# Substitutions in a nanobody against Stage 0 sporulation protein A

The target was Stage 0 sporulation protein A from Eubacteriales.

Target sequence: MKNMIFDTSAEMTDIYDLLLRLGVTANYIGFFHTAFAVHLAIQEPERLLLVTKCLYPEVAGQYQTNWSCVERNIRMIAEIAWNRSRPFLEELARRPLMDRPKASEFLAILAAYLLPRQYGDT

Starting nanobody (VHH), numbered sequentially along the chain: EVQLVESGGGLVQPGGSLRLSCAASGFTFEDHYMSWVRQAPGKGLEWIGRISFVGSTLYNPSLKSLVTISRDNSKNTLYLQMNSLRAEDTATYYCARVYPLSGAMDYWGQGTTVTVSS

A model of the two together, with the target as the first chain:
């Protein structure tokens, strides 16, 4: 049995709530950079293969900054999540994490968890 | 073994209120979205709403004014508050564990029956 997601604002709320569950608060600018990056990655997962050429510049354009600041801010968010919620982060990744994930790996973990699975046979 | 057990159903008069509970066990409750769905006799399933890890809710627009979903992570319990009940709210009410975005529901309770009748 399946229910469809009805609008983009609900998607962003789900992304925000995942970050909050990981211990990341919305008072960090990186919270919003990360959430938007995950949103873009869900729409087109190939963006995760081209983070410096595509993903980070797209986020930087939205927030009127540059891609290296975006990467640094997402790295900080990954560090916070790692320090505060490592067991849950490993559950999302479905594997143990030997080290704190890089910014791009952190985004990939979140996007992969949130991407639809094939649930048609349910 | 994931278990979801609904309770609190019964007979209620039109205009009345009722709170349903769903006791969860066998998984880390706080790591999952939860939802309520109902099925009126002879009808298909109707989604009521869902609640996130941290308490954010999303409701079926046709029911939004009548229902409130809440959760108590310390008690592993999901709640559904229903107000101003009408005969068309007669249904079996199910809680389910659900994934964000996709809305896929992987475990369901057995249901609790609410009958609204004068």
């Amino acid at each position: 049995m399946k229910n469809m997601i009805f609008d983009t604002s609900a998607e962003m709320t789900d992304i925000y709530d995942l970050l909050l569950r990981l211990g990341v608060t919305a008072n960090y600018i990186g919270f919003f950079h990360t959430a938007f990056a995950v949103h873009l990655a869900i729409q087109e997962p190939e963006r995760l293969l081209l983070v410096t050429k595509c993903l980070y510049p797209e986020v930087a354009g939205q927030y009127q900054t540059n891609w290296s600041c975006v990467e640094r801010n997402i790295r900080m968010i990954a560090e916070i999540a790692w320090n505060r919620s490592r067991p849950f982060l490993e559950e999302l990744a479905r594997r143990p994490l030997m080290d704190r994930p890089k910014a791009s790996e952190f985004l990939a973990i979140l996007a992969a968890y949130l991407l639809p699975r094939q649930y048609g046979d349910t | 073994e994931v278990q979801l057990v609904e309770s609190g159903g019964g007979l209620v008069q039109p205009g009345g209120s009722l709170r349903l509970s769903c006791a969860a066990s066998g998984f880390t409750f706080e790591d999952h979205y939860m939802s309520w769905v109902r099925q009126a006799p002879g009808k298909g399933l109707e989604w009521i709403g869902r609640i996130s890890f941290v308490g954010s809710t999303l409701y079926n627009p046709s029911l939004k004014s009548l229902v409130t979903i809440s959760r108590d992570n310390s008690k592993n319990t999901l709640y559904l508050q229903m107000n101003s009940l009408r005969a068309e709210d007669t249904a079996t009410y199910y809680c389910a564990r659900v994934y964000p975005l996709s809305g896929a529901m992987d475990y369901w309770g057995q249901g609790t029956t609410v009958t609204v009748s004068s």

All structures and effects described here came from computational predictions of the interface, and none was measured.

## Design 1: Y99R

Y99, in the binder's CDR3, only grazed target R94. With Y99R, predicted binding came out weaker than for the parent, the starting nanobody. The variant could not be placed reliably on the target, so its contacts were unknown. An arginine near R94 may have met some charge repulsion. The substitution was dropped.

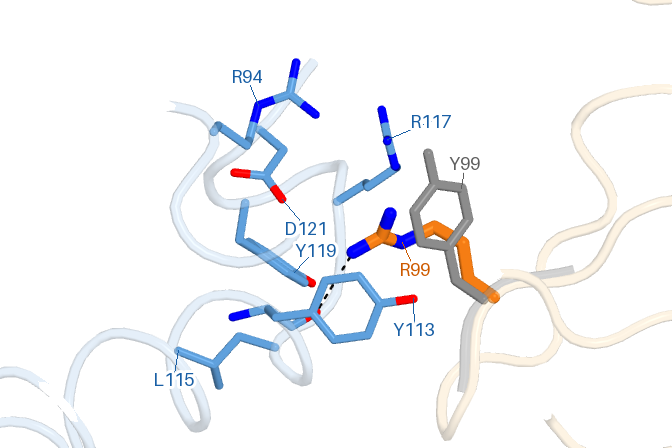
Y99R near target R94, Y113 and R117, with the old side chain in gray, the new one in orange and target residues in blue. Each close-up shows one of several predicted models, with close polar atoms joined by dashes; only those that persist from model to model count as bonds in the text.

## Design 2: F53L

In CDR2, binder F53 lay against target D17, L18, R21 and F88. F53L yielded a far looser predicted binder, with no dependable binding geometry. Leucine kept the hydrophobic character but probably could not cover this patch as a broad, flat ring did. F53 stayed.

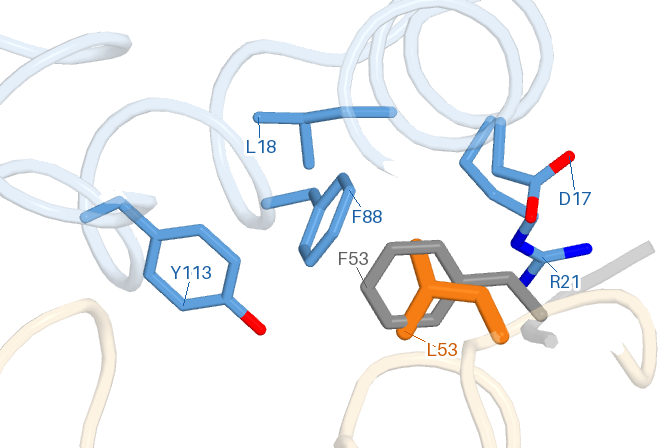
F53L with target D17, L18, R21, F88 and Y113.

## Design 3: M105L

Binder M105, in CDR3, made no lasting contact with the target. The modelled interface after M105L was much less stable, and the arrangement of the chains became uncertain. Target contacts did not explain the loss, although methionine may have supported the loop from within the nanobody. The parent was retained.

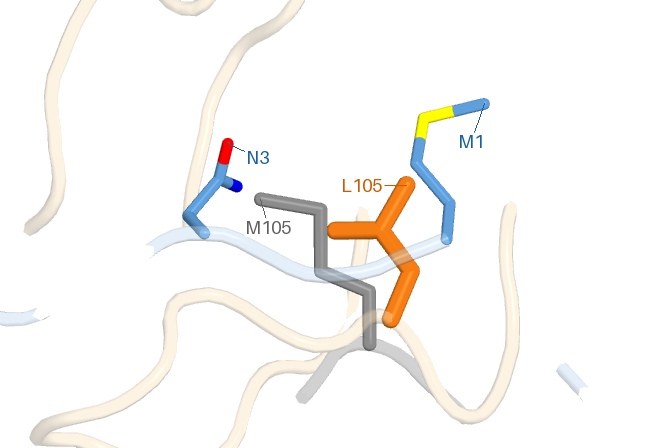
M105L laid onto the parent's pose, with target M1 and N3.

## Design 4: V54N

V54 in the binder's CDR2 rested on target D17 and L20. The V54N variant's predicted binding fell far short of the parent's, and no trustworthy complex emerged. A polar amide was probably a poor replacement for valine beside the hydrophobic L20, where it could lose water without gaining a partner. Valine was kept.

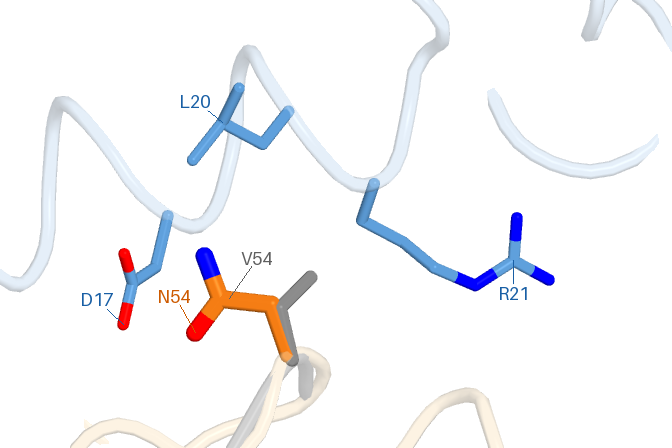
V54N superimposed on the parent's pose, beside target D17, L20 and R21.

## Design 5: S52N

Binder S52, also in CDR2, sat against target D17 and hydrogen-bonded to it. Here S52N sharply lowered predicted binding and left the docking unresolved. Asparagine can also donate a hydrogen bond, so the likely difficulty was fitting a larger group into a space suited to a short hydroxyl. The substitution was discarded.

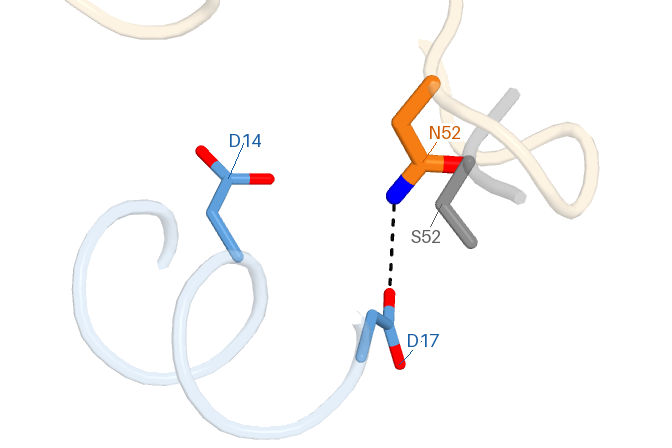
S52N next to target D14 and D17.

## Design 6: Y99L/P100I

Two neighbours in the binder's CDR3 changed together: Y99, which brushed target R94, and P100, which nestled against target D14, Y113 and L114. With Y99L/P100I, computed binding came out far weaker than for the parent. No reliable structure was available to show new contacts. Losing the aromatic ring, the proline's backbone constraint or both could have been responsible, and this design could not separate them. Neither substitution was kept.

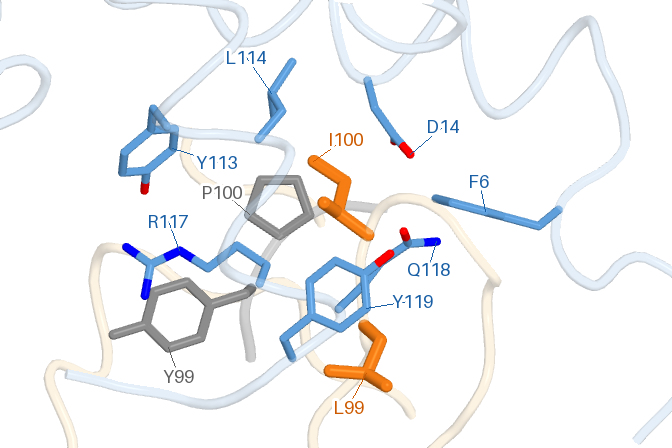
Y99L/P100I among target residues including D14, Y113, L114 and R117.

## Design 7: S56R

The binder's CDR2 residue S56 formed a hydrogen bond with target D17. S56R, applied to the parent, yielded a looser predicted binder and was not carried forward.

The arginine formed salt bridges with target D14 and D17, lay against T13, and hydrogen-bonded to the side chain and backbone of T13. The nanobody also shifted: its Y99 met target P116 and its L101 gained a backbone-to-backbone hydrogen bond with target L114, while its S52 lost packing against D17. Making room for the long side chain may have cost more than the added contacts returned.

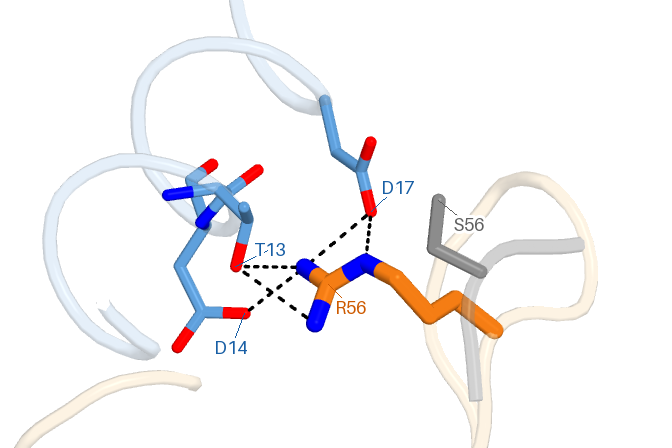
S56R with target T13, D14 and D17.

## Design 8: E30D

Binder E30, in CDR1, hydrogen-bonded to target R21 through its backbone. The interface after E30D was predicted to be less stable. Aspartate preserved both the backbone bond and the negative charge, so the contacts offered no explanation for the decline. E30 remained.

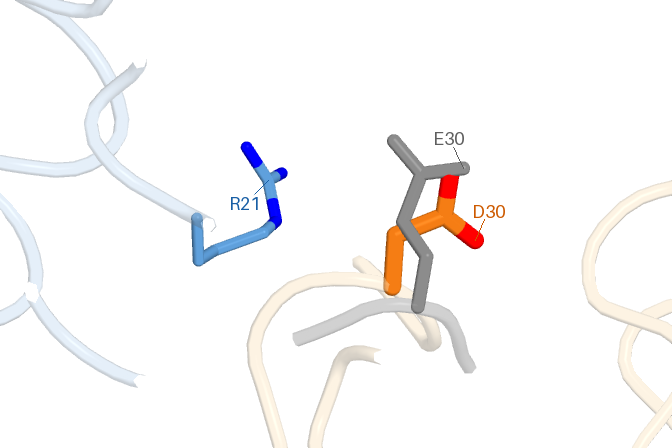
E30D beside target R21.

## Design 9: S56T

This substitution added a methyl group to binder S56, a hydrogen-bond partner of target D17. The S56T variant's predicted binding outperformed the parent's. Threonine made the same bond to D17, and its branched side chain may have held the hydroxyl in position more firmly, without the bulk of arginine. The S56T design became the parent.

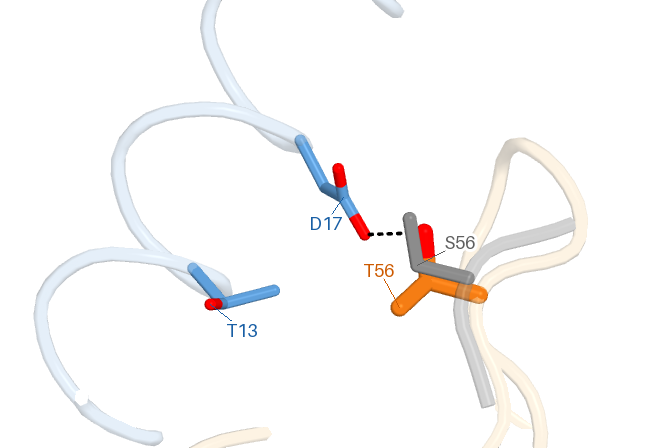
S56T near target T13 and D17.

## Design 10: Y99R on the S56T parent

In the new parent, binder Y99 leaned on target Y113 and R117. Here Y99R kept predicted binding about steady. The arginine lay along Y113 and hydrogen-bonded to its backbone, but also came close to the positive charge of target R94, and these effects may have cancelled. Since the same substitution had been unfavorable in the starting nanobody, its effect appeared to depend on the surrounding sequence. Y99 was retained.

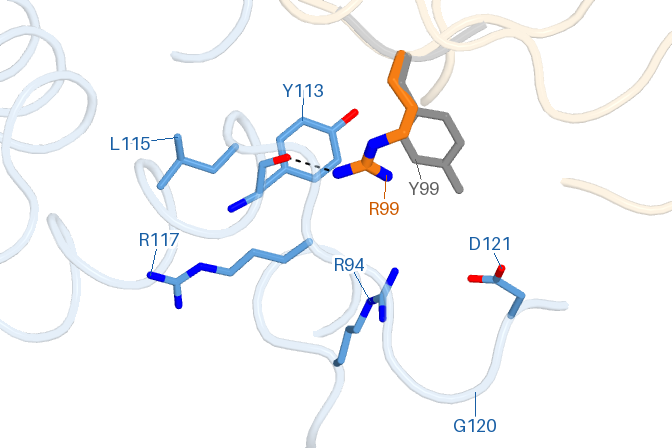
Y99R with target residues including R94, Y113, L115 and R117.

## Design 11: Y99I

Isoleucine replaced the binder's Y99 ring, which contacted target Y113 and R117. With Y99I, modelled binding came out much weaker than for the parent, and the nanobody had no well-defined placement. A shorter side chain that branches next to the backbone may have failed to reach Y113, or may have altered the shape of CDR3. The parent was unchanged.

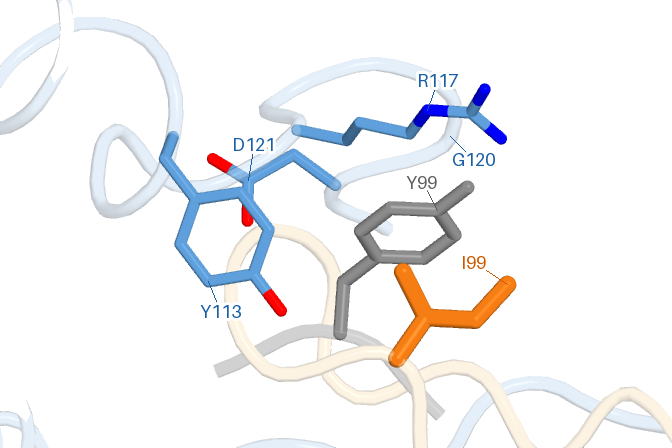
Y99I near target Y113, R117, G120 and D121.

## Design 12: F53M

Binder F53 now touched target Y113 as well as D17, L18, R21 and F88. F53M yielded a far looser binder in the prediction, without a convincing bound structure. Flexible methionine thus shared the fate of leucine, suggesting that this site needed the shape and rigidity of the ring in addition to hydrophobicity. Phenylalanine was kept.

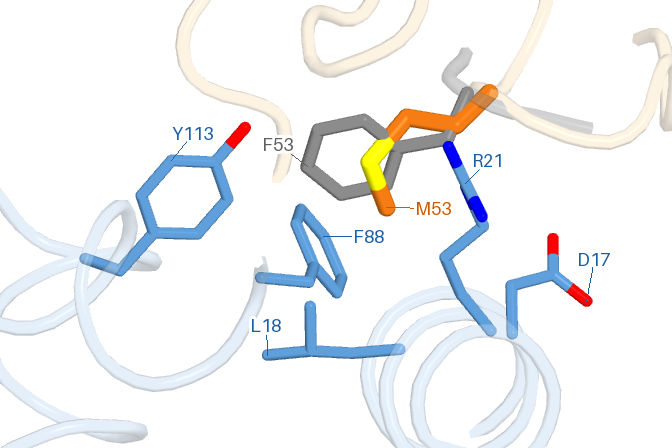
F53M among target D17, L18, R21, F88 and Y113.

## Design 13: L101I

L101 in the binder's CDR3 packed against target E11, D14 and L114, and its backbone hydrogen-bonded to D14. The modelled interface after L101I was more stable. Isoleucine kept all the same partners, so no new contact accounted for the gain. Moving the branch closer to the backbone may have improved the fit or steadied the loop. L101I joined S56T in the parent.

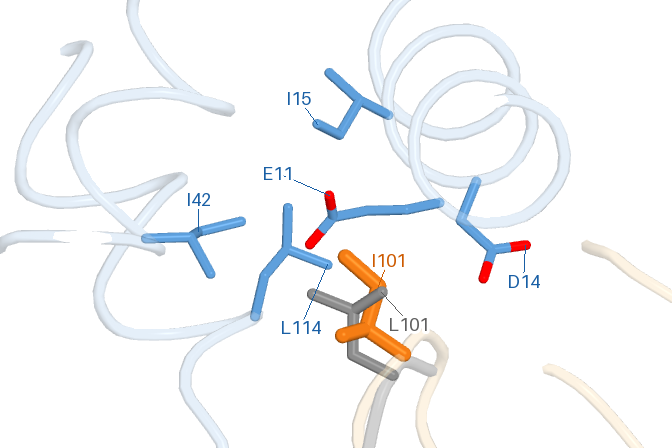
L101I with target E11, D14, I15, I42 and L114.

## Design 14: Y99V

In this parent, binder Y99 rested against target Y113. The Y99V variant's computed binding underperformed the parent's by a wide margin. Valine made only glancing contact with Y113. Together with the isoleucine and arginine results, this suggested that position 99 accommodated a long side chain with a flat end more readily than a short, branched one. Y99V was set aside.

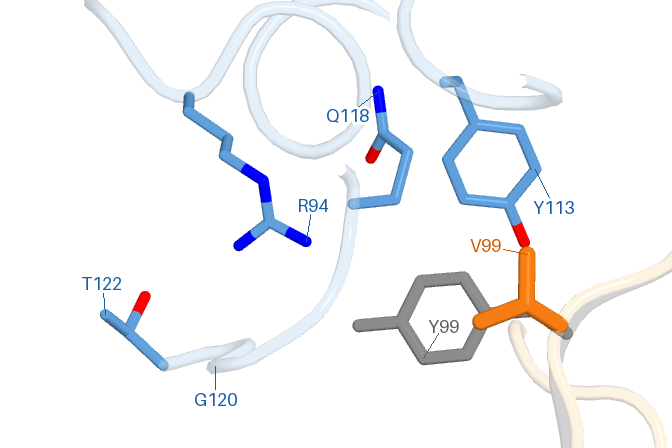
Y99V near target residues including R94, Y113 and Q118.

## Design 15: F53Y

This design added a hydroxyl to the binder's F53 ring, which was surrounded by target D17, L18, R21, F88 and Y113. Here F53Y greatly lowered predicted binding, and the complex could not be modelled with confidence. An aromatic ring was apparently not sufficient. The site may have lacked either room for the hydroxyl or a suitably placed partner for it. F53 again stayed.

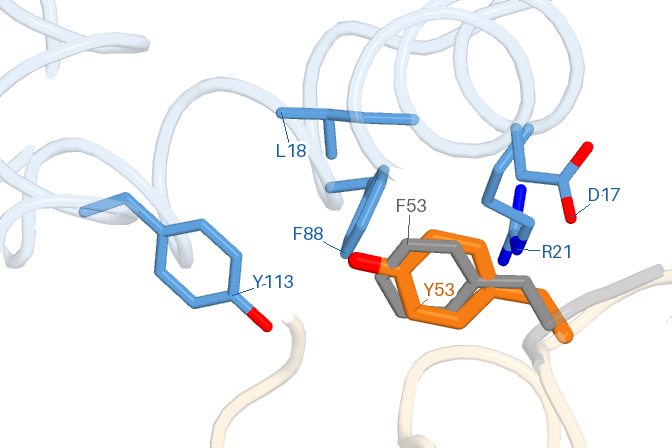
F53Y overlaid on the parent's pose, with target D17, L18, R21, F88 and Y113.

## Design 16: T56I

Binder T56 hydrogen-bonded to target D17. With T56I, predicted binding came out far weaker than for the parent, with no settled orientation on the target. Isoleucine is branched like threonine but has no hydroxyl, so it probably left a nonpolar group beside the carboxylate. Branching alone was therefore unlikely to explain threonine's advantage over serine. T56 was kept.

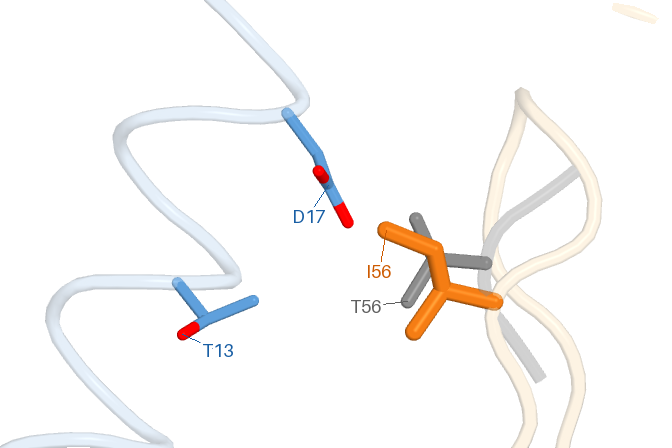
T56I beside target T13 and D17.

## Design 17: D31N/V98S

Binder D31, in CDR1, formed a salt bridge with target R21 and touched F88, but also lay near the negatively charged target E91. Binder V98, in CDR3, had no persistent target contact. D31N/V98S yielded a tighter predicted binder.

N31 hydrogen-bonded to both R21 and E91 and still touched F88, while S98 made no consistent contact. A neutral amide, able to donate and accept hydrogen bonds, plausibly suited a spot between opposite charges and relieved the repulsion from E91. S98 could also have acted through the loop's conformation, and neither substitution was tested alone. Both entered the parent.

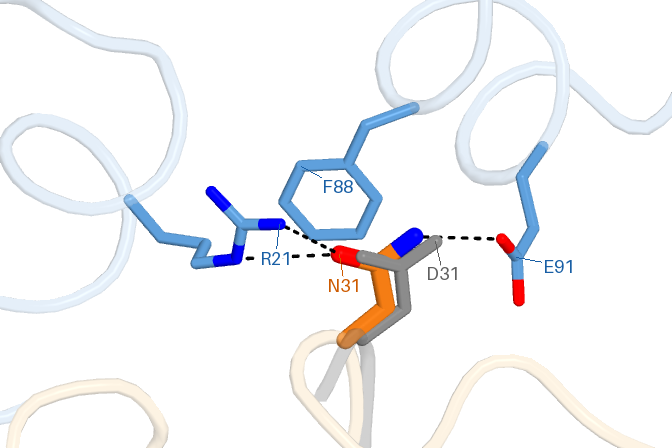
D31N with target R21, F88 and E91.

## Design 18: N31S/P100T

Binder N31 linked target R21 and E91 and lay against F88, while binder P100 contacted target D14, Y113 and L114. The interface after N31S/P100T was predicted to be much less stable, and its geometry was too uncertain to interpret. Serine may have been too short to span the two charges, and threonine may have loosened CDR3, but the loss could not be assigned to either. The pair was dropped.

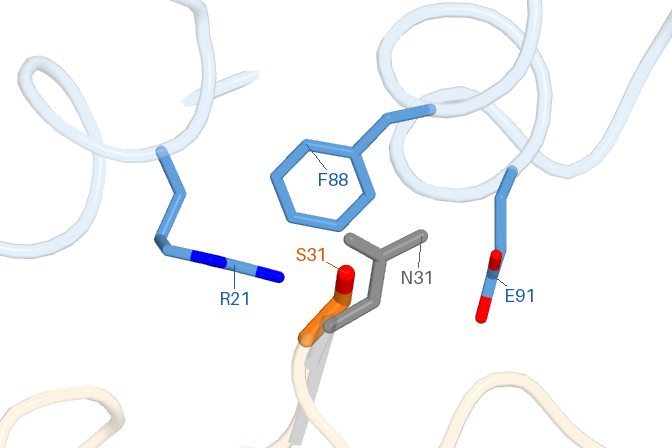
N31S near target R21, F88 and E91.

## Design 19: P100I

Binder P100, seated against target D14, Y113 and L114, was this time replaced alone. The P100I variant's predicted binding fell well below the parent's, a large loss, and proline was retained.

Isoleucine reached the same target residues, yet packing disappeared elsewhere: between binder F53 and target D17, binder Y99 and target Y113, and binder I101 and target E11. The compact proline ring probably held CDR3 in a shape that let the surrounding side chains seat properly.

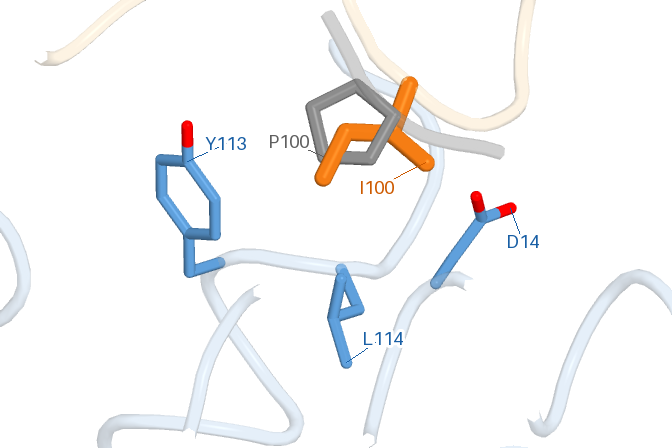
P100I with target D14, Y113 and L114.

## The resulting nanobody

The best design was design 17, which carried D31N/S56T/V98S/L101I relative to the start. Its predicted binding was far better than the starting nanobody's, and its interface was modelled with confidence.

Final sequence: EVQLVESGGGLVQPGGSLRLSCAASGFTFENHYMSWVRQAPGKGLEWIGRISFVGTTLYNPSLKSLVTISRDNSKNTLYLQMNSLRAEDTATYYCARSYPISGAMDYWGQGTTVTVSS

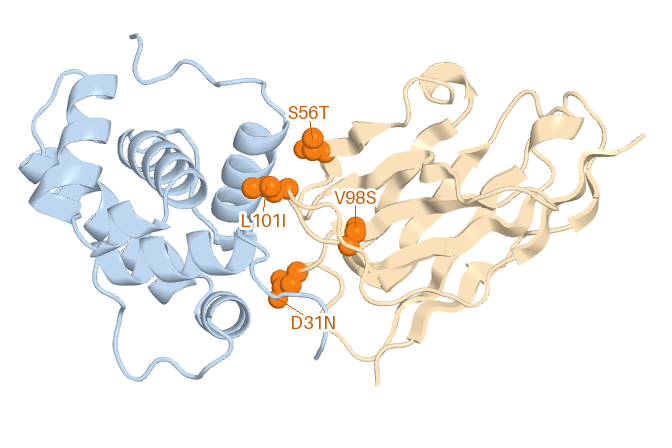
The whole final complex, with the target in pale blue, the binder in pale orange and the side chains that differ from the start as orange spheres.

## What the predictions favored for this target

The predictions favored closely fitted polar partners for target D14 and D17. D14 took a salt bridge from binder R50 and hydrogen bonds from binder Y33 and the I101 backbone, although R50 and Y33 were never varied. D17 was best served by small hydroxyl side chains, serine at binder position 52 and threonine at 56. Near target R21 and E91, the preferred binder kept E30 and carried a neutral amide at 31, a change seen only together with S98.

Packing appeared to depend on exact shape. The predictions preferred binder F53 against target L18, R21, F88 and Y113, with a small nonpolar valine beside it at 54. In CDR3 they favored tyrosine at 99 against target Y113, proline at 100 against Y113 and L114, and isoleucine at 101 against E11 and L114.

The changes to avoid, by these predictions, were leucine, methionine or tyrosine at binder position 53, asparagine at 52 or 54, arginine or isoleucine at 56, short branched side chains at 99, and replacement of P100. Even the conservative E30D and M105L were unfavorable. The predicted gains came from modest substitutions that preserved existing partners, whereas the added salt bridges of S56R came with a shifted nanobody and weaker computed binding.